# Fitting a minibinder to the growth inhibitor PemK

This site on PemK, a growth inhibitor from Rhizobiaceae, mixes leucines, isoleucines and a phenylalanine with charged side chains and exposed backbone. A binder has to cover the oily surface without stranding the polar groups beside it. Every structure here, and every effect on binding, comes from a computer model's assessment of the interface, not from measurement.

The target sequence: MIRIERGSIYTVTAKGAYTGKPRPAIVLQTADLRLESIIVLPLTTDSVEESIVRVGIPPSASNGLRILSYAMCDKISTVPVANLKEKIGRIDDLELKKIEAALLTVLGFSD

The starting binder, 65 residues long: SNLFFGYDLDGKSDDELMNIFLALLVKIFEEMQKSGSPDSEERMRAYREDARIVLDEMRRRAAQQ

Folding the sequences together gives this model.
């Protein structure tokens, strides 16, 4: 059994706005073995405005990204664990804290 | 509704609290994308109330470390 850690980046197959091809997403939960789904935050390299709030994540050896990517904080969603395909890497704690702060701001918890 | 008030937050692990909080955030975001019906706004308000309670407990635990 494999435990999925918060801040890991996986390619995710998802239906809806991100049709067809697997796309990178940041896992926001540590997976419990009893969970069938997991909450993720999609990444994009597209500088055209598709989201209202995004956090830039520069490429690094640990996160496995190849170019500057953006976590789309207003696109937080739940996906089946079976839709997580390949682990790309993991963001560091500073990047995770920036994402958490952005999520709090979007949802009105910025105090 | 008293969905989380019937449960003991003290009995939940830090990971369980984080999972509850994140699930509430997803619910809030889903309501934000609807057309703003009175029922949707009330559900969003209830989810935000619950999310605040869970967030406060998570922050209380972090401060104890």

The binder meets the target with two helices. Each candidate is made from the running best and compared with it, and all mutations are in the binder.

## Helix 1 and the target's strands

The first candidate has methionine in place of Ala23, which only grazes the target's Ile39. The prediction is essentially unchanged, and the starting design stays. Methionine reaches the target's Ile39 and Thr78, but the added contact brings no evident gain.

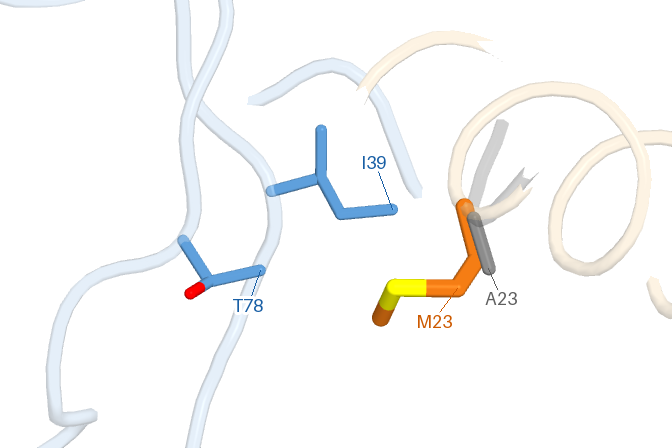
Methionine in place of Ala23 beside the target's Ile39 and Thr78, with the old side chain gray, the new one orange and target residues blue. Each close-up shows one of several predicted models, with close polar atoms joined by dashes; the text goes by what most predictions agree on, which may be fewer bonds.

Next comes arginine in place of Leu22, which rests against the target's Leu28. This candidate is far less likely to bind, by the model, which cannot place it with confidence. The likely trouble is a long, charged side chain in a spot suited to a compact hydrophobic one.

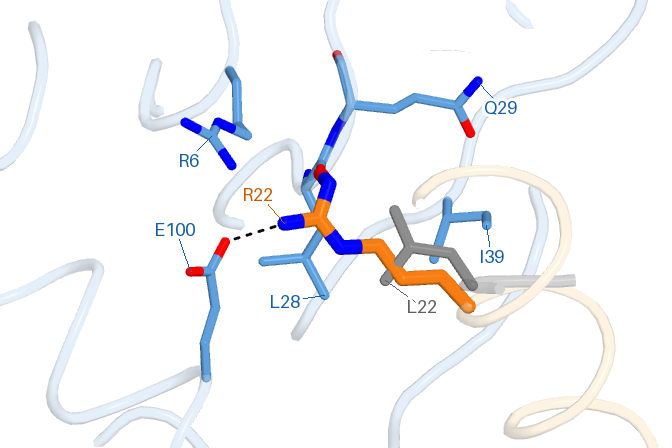
Arginine in place of Leu22, with the target's Arg6, Leu28, Ile39 and Glu100.

Three mutations follow together: lysine in place of Met18, glutamine in place of Phe29 and arginine in place of Met32. The old residues touch, respectively, the target's Arg6, its Asp74 and Ile76, and, faintly, its Leu107. The candidate is a better predicted binder and becomes the running best. Lys18 forms a salt bridge with the target's Glu100, despite lying near the like charge of Arg6. The binder's Gln29 and Arg32 hydrogen-bond to the target backbone at Asp74 and Val106, while still touching Ile76 and Leu107. Pairing these polar groups plausibly helps, though no single mutation can take the credit.

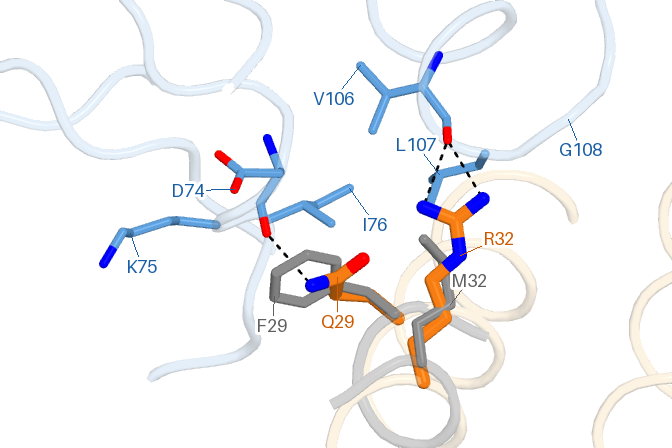
Glutamine in place of Phe29 and arginine in place of Met32, with the target's Asp74, Ile76, Val106 and Leu107.

The next candidate carries tryptophan in place of Leu22, asparagine in place of Gln29 and histidine in place of Arg59. Leu22 touches the target's Leu28 and Gln29, the binder's Gln29 bonds to the Asp74 backbone, and Arg59 pairs with the target's Asp111. The calculation strongly disfavors it and finds no reliable arrangement. Tryptophan may be too bulky, and the shorter polar residues may not reach their partners.

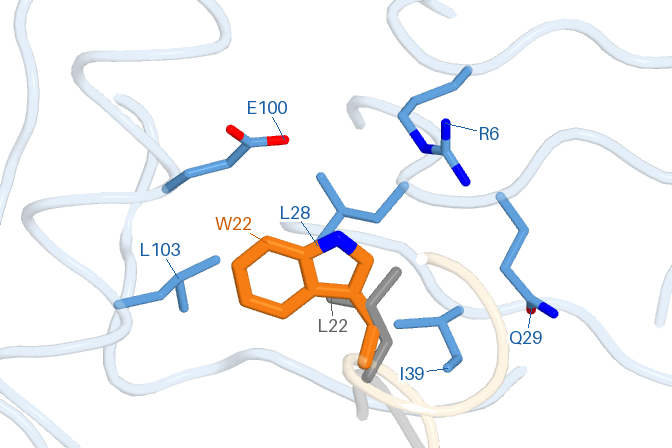
Tryptophan in place of Leu22, with the target's Leu28, Gln29, Ile39 and Leu103.

## The surface around the target's Leu107 and Phe109

Here the mutations are glutamate in place of Asp15, alanine in place of Ile28 and leucine in place of Arg59. Asp15 has no lasting contact, Ile28 touches the target's Phe109, and Arg59 holds its Asp111. The result is about level, so the running best stands. Glu15 skims the target's Thr30, while Ala28 and Leu59 lose contact. The binder also shifts, losing Arg32's backbone bond but bringing Leu25 against the target's Leu103, so gains may offset losses.

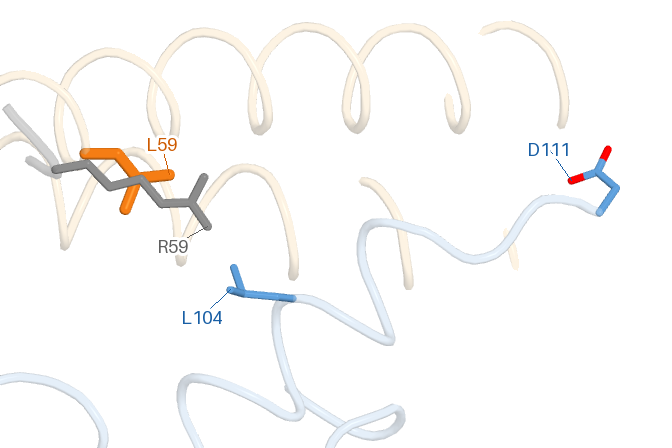
Leucine in place of Arg59, with the target's Leu104 and Asp111.

Another candidate puts phenylalanine in place of Leu25, valine in place of Arg48 and tryptophan in place of Ala51. All three old residues touch the target's Phe109; Leu25 also meets its Leu107, and Arg48 bonds to that leucine's backbone. It comes out far behind in the prediction, with no dependable placement. Two new aromatic rings may overcrowd this patch.

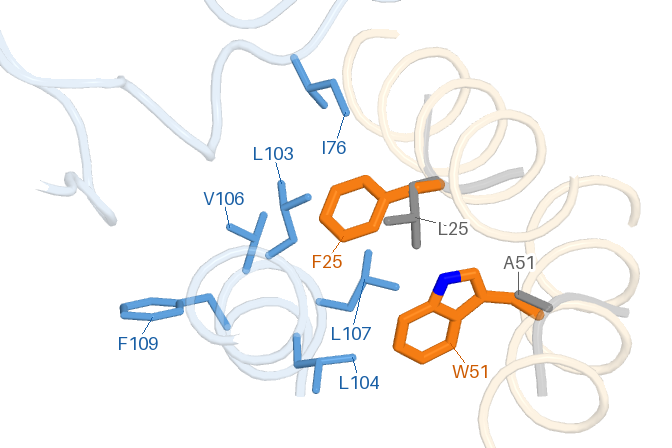
Phenylalanine in place of Leu25 and tryptophan in place of Ala51, with the target's Leu103, Leu107 and Phe109.

Then come isoleucine in place of Lys18, phenylalanine in place of Leu22 and valine in place of Ala23. The old residues lie, respectively, by the target's Arg6 and Glu100, its Leu28 and Gln29, and its Ile39. This is a much poorer predicted binder. Phe22 meets the target's Leu28, Ile39 and Glu100, and Val23 meets Ile39, but Ile18 keeps only Arg6, and the salt bridges to Glu100 and Asp111 disappear. An aromatic ring may fit poorly at position 22 even while making contact.

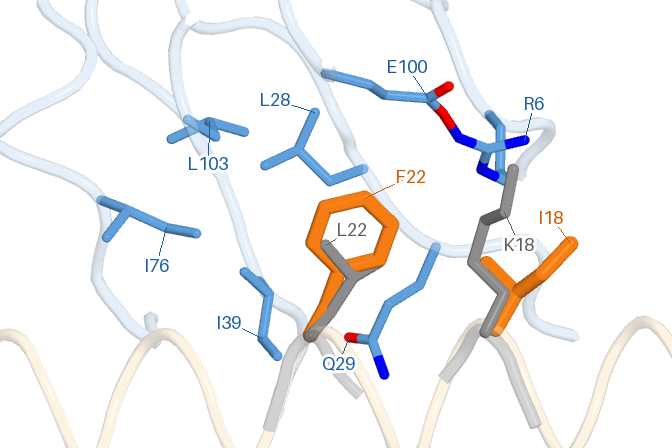
Phenylalanine in place of Leu22 and isoleucine in place of Lys18, with the target's Arg6, Leu28, Ile39 and Glu100.

The following candidate has aspartate in place of Leu25, lysine in place of Val26 and isoleucine in place of Arg52. Leu25 covers the target's Leu107 and Phe109, Val26 its Ile39, Ile76 and Ser77, and Arg52 touches Phe109 while pairing with Asp111. A far weaker binder is expected, and its position is uncertain. Burying two charges against largely nonpolar surface is probably costly, since both must shed water.

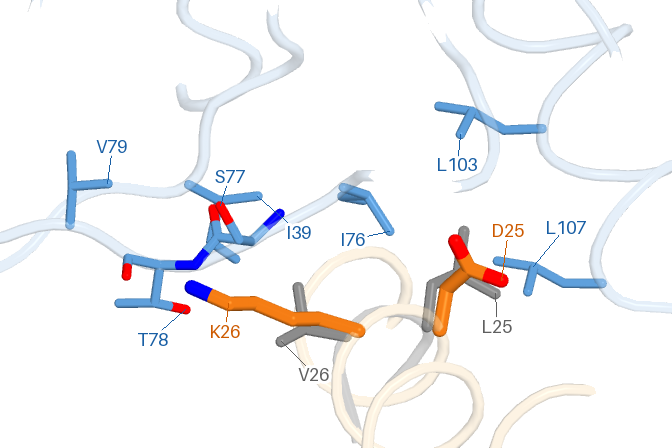
Aspartate in place of Leu25 and lysine in place of Val26, laid onto the earlier design's pose, with the target's Ile39, Ile76 and Leu107.

Now take glutamine in place of Lys18, glutamate in place of Arg52 and alanine in place of Leu55. Lys18 pairs with the target's Glu100 and Arg52 with its Asp111, while Arg52 and Leu55 both touch its Phe109. The calculation shows no real preference, leaving the running best in place. Gln18 just brushes the target's Arg6, Glu52 still meets Phe109, and Ala55 loses contact. Both salt bridges vanish, as does Arg59's, suggesting that these charge pairs are dispensable.

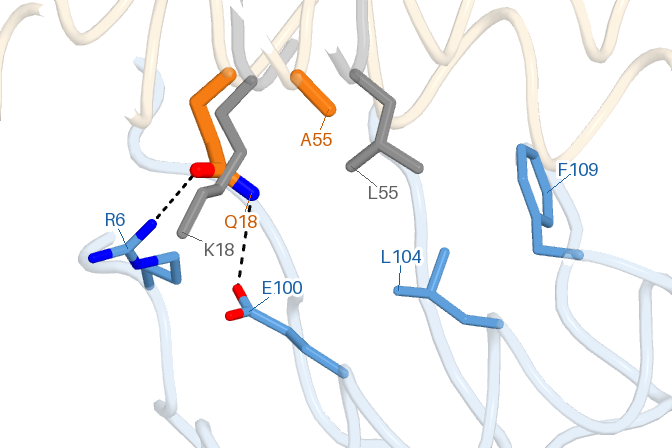
Glutamine in place of Lys18 and alanine in place of Leu55, with the target's Arg6, Glu100, Leu104 and Phe109.

A further set is leucine in place of Asn19, asparagine in place of Arg32 and threonine in place of Arg48. Asn19 touches the target's Gln29, and the arginines bond to its backbone at Val106 and Leu107. The model makes binding much less likely and offers no trustworthy complex. The shorter replacements may not reach the backbone, but the three effects cannot be separated here.

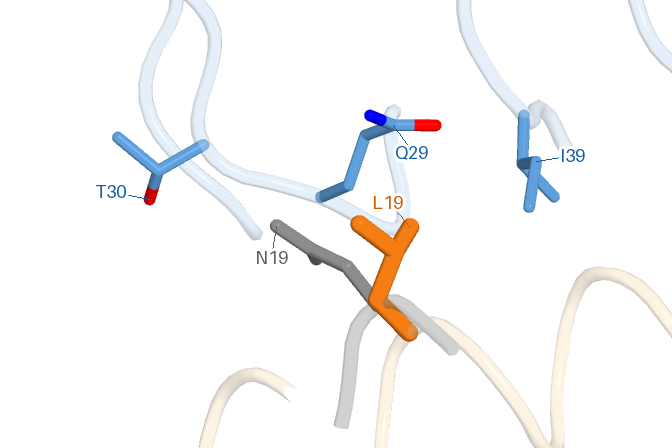
Leucine in place of Asn19, with the target's Gln29, Thr30 and Ile39.

The next mutation stands alone: leucine in place of Arg48, which bonds to the target's Leu107 backbone and touches its Phe109. It comes out ahead in the prediction and is carried forward. Leu48 gives up the hydrogen bond but stays against Phe109. Elsewhere, the binder's Phe21 gains the target's Leu107, and Leu25 moves from Phe109 toward Ile76 and Leu103, while the Lys18 salt bridge lapses. Leucine probably suits the aromatic ring and lets its neighbors settle differently. Valine and threonine, both less suited to helices, appeared here only alongside other mutations.

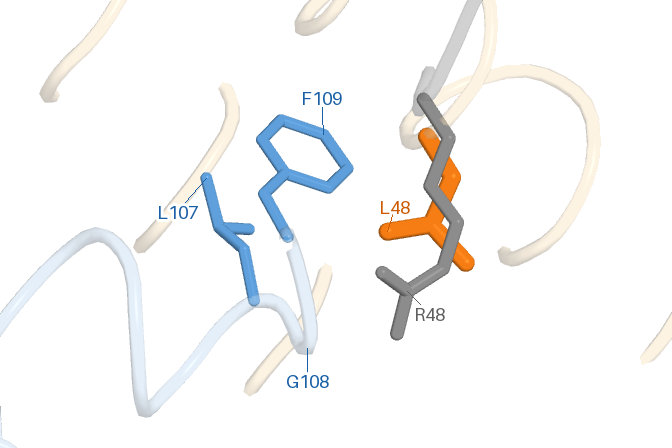
Leucine in place of Arg48, with the target's Leu107, Gly108 and Phe109.

## The binder's loop and the edges of the site

With lysine in place of Gly6, a loop residue without lasting target contact, the prediction stays about even and the mutation is not kept. Lys6 also stays clear of the target, and the return of the Lys18 salt bridge makes no apparent difference.

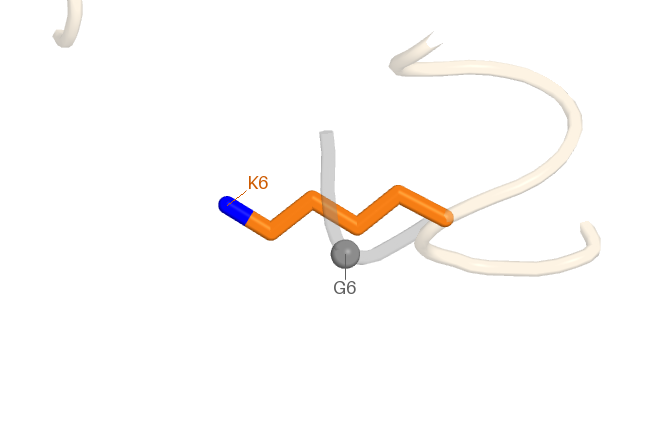
Lysine in place of Gly6, with no target residue close enough to draw.

Leucine in place of Asn19 now appears by itself; in this running best, the asparagine touches and hydrogen-bonds to the target's Gln29. The candidate is heavily disfavored by the calculation. Leucine keeps the contact but cannot form the bond, and the binder's distant Arg52 and Arg59 lose their salt bridges to the target's Asp111. This edge may prefer a small polar residue, though the contacts do not fully explain so large a drop.

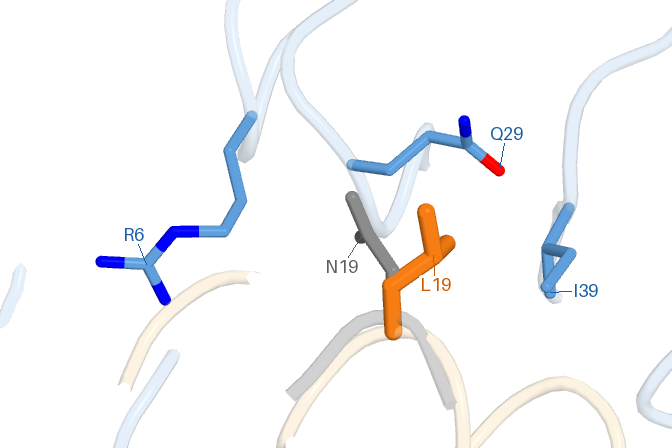
Leucine in place of Asn19, with the target's Arg6, Gln29 and Ile39.

The next candidate combines glutamate in place of Leu22, lysine in place of Arg32 and lysine in place of Arg52. Leu22 lies against the target's Leu28 and Ile39, Arg32 bonds to its Val106 backbone, and Arg52 meets its Phe109 and Asp111. It is expected to be a much weaker binder, and no convincing complex emerges. A charge at position 22 is the leading suspect, given the result with arginine there.

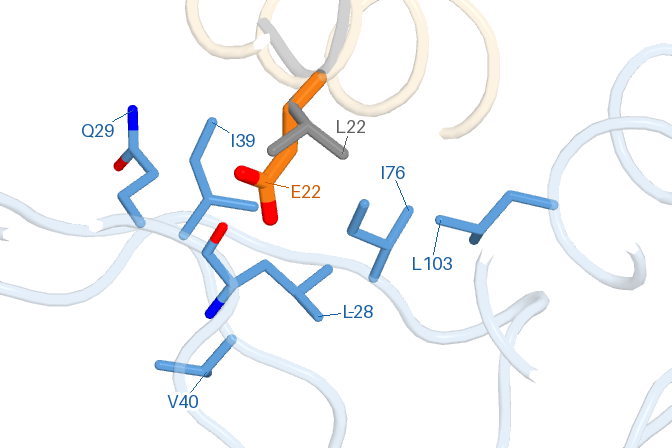
Glutamate in place of Leu22, laid onto the earlier design's pose, with the target's Leu28, Ile39 and Leu103.

Then come glutamate in place of Lys18, methionine in place of Ile28 and valine in place of Leu55. The old residues sit, respectively, near the target's Arg6, on its Leu107, and on its Leu104 and Phe109. This candidate falls far behind in the prediction. Met28 and Val55 keep the same partners, but Glu18 lies close to the target's Glu100, and Asn19 loses its contact. Repulsion between the glutamates may contribute.

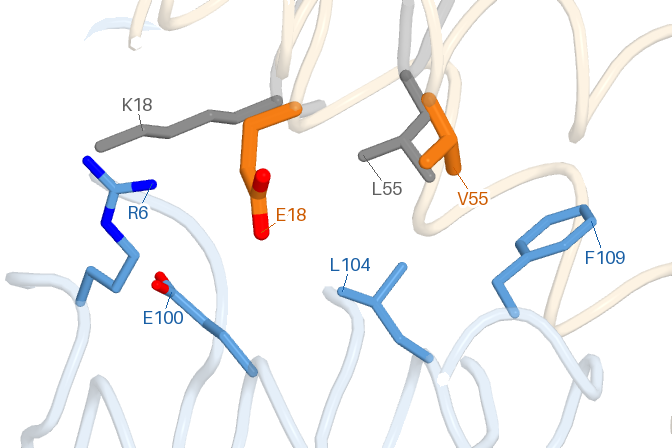
Valine in place of Leu55 and glutamate in place of Lys18, with the target's Arg6, Glu100, Leu104 and Phe109.

## The center of helix 1 and its surroundings

This candidate has leucine in place of Ala23, glycine in place of Leu25 and isoleucine in place of Met44. Ala23 grazes the target's Ile39, Leu25 covers its Ile76, Leu103 and Leu107, and Met44 makes no lasting contact. The calculation favors it, and it becomes the running best. The new residues touch little: Leu23 skims the target's Ile39 and Thr78, Gly25 skims Ile76 and Leu107, and Ile44 stays clear. The binder's Phe21 gains the target's Phe109 and Lys18 regains Glu100, while Asn19 loses its hydrogen bond. Removing bulk at position 25 may let the helix seat better, but no variant isolates this.

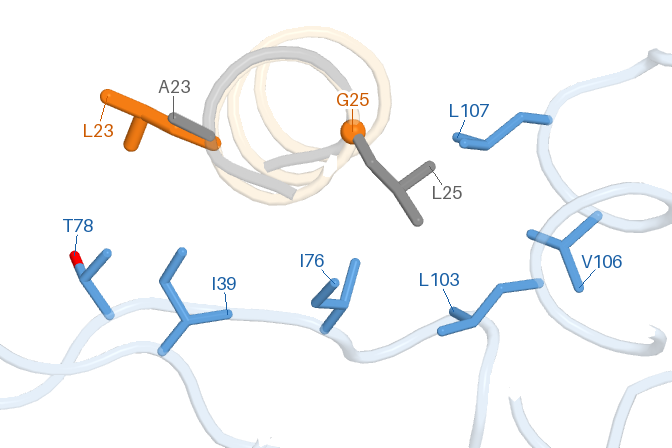
Glycine in place of Leu25 and leucine in place of Ala23, with the target's Ile39, Ile76, Thr78 and Leu107.

Alanine in place of Gly11 alters a loop residue that stays off the target. The candidate is about as likely to bind, by the model, and is not kept. Ala11 makes no lasting contact either.

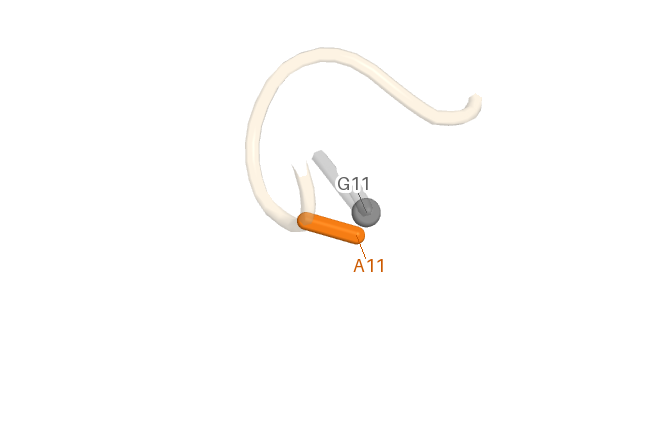
Alanine in place of Gly11, with no target residue near enough to show.

Another combination is asparagine in place of Arg32, proline in place of Arg52 and isoleucine in place of Arg59. The arginines engage, respectively, the target's backbone at Val106 and Leu107, its Phe109, and its Asp111. This is a far poorer predicted binder, which the model cannot position reliably. Proline probably disrupts helix 2, and asparagine may be too short to replace Arg32's bonds.

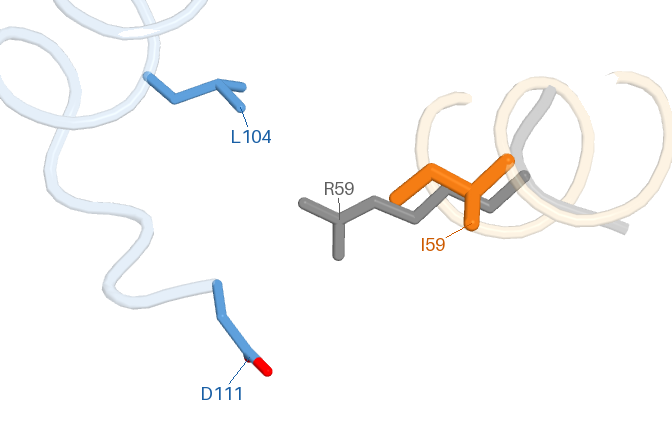
Isoleucine in place of Arg59, laid onto the earlier design's pose, with the target's Leu104 and Asp111.

## What this target wants

The overall best design carries Lys18, Leu23, Gly25, Gln29, Arg32, Ile44 and Leu48. It is a far better predicted binder than the start, and its interface is modelled with confidence.

Its sequence: SNLFFGYDLDGKSDDELKNIFLLLGVKIQEERQKSGSPDSEERIRAYLEDARIVLDEMRRRAAQQ

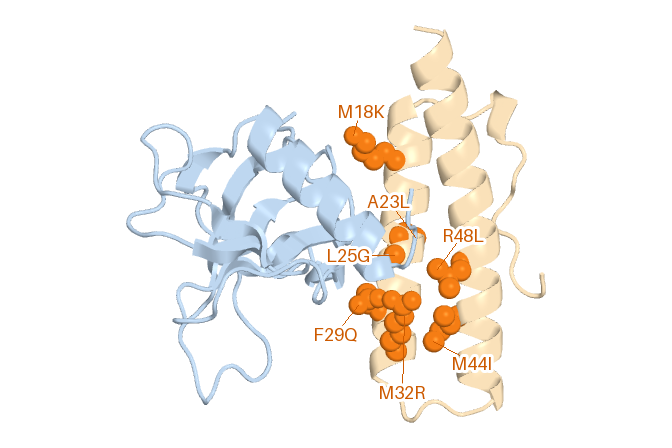
The whole final complex, with the target pale blue, the binder pale orange and side chains that differ from the start as orange spheres.

The predictions favor a closely fitted hydrophobic center. The binder's Phe21 covers the target's Leu104, Leu107 and Phe109; Leu22 meets its Leu28 and Ile39; and Val26 lies along its strand region from Ile76 to Thr78. From helix 2, Leu48, Ala51, Arg52 and Leu55 surround the target's Phe109. Leucine at 48 is the only gain traced to a single mutation, and position 25 needs no large side chain.

Around that center, the predictions favor polar residues long enough to reach the target's backbone, as the binder's Gln29 and Arg32 do, and asparagine over leucine at 19. Salt bridges to the target's Glu100 and Asp111 appear optional, and the loop mutations make little difference.

The clearest things to avoid, by the model, are arginine at 22 and leucine at 19. Combined mutations also argue, less firmly, against aromatic or acidic residues at 22, charges at 25 and 26, added bulk at 25 and 51, glutamate at 18 and proline within helix 2.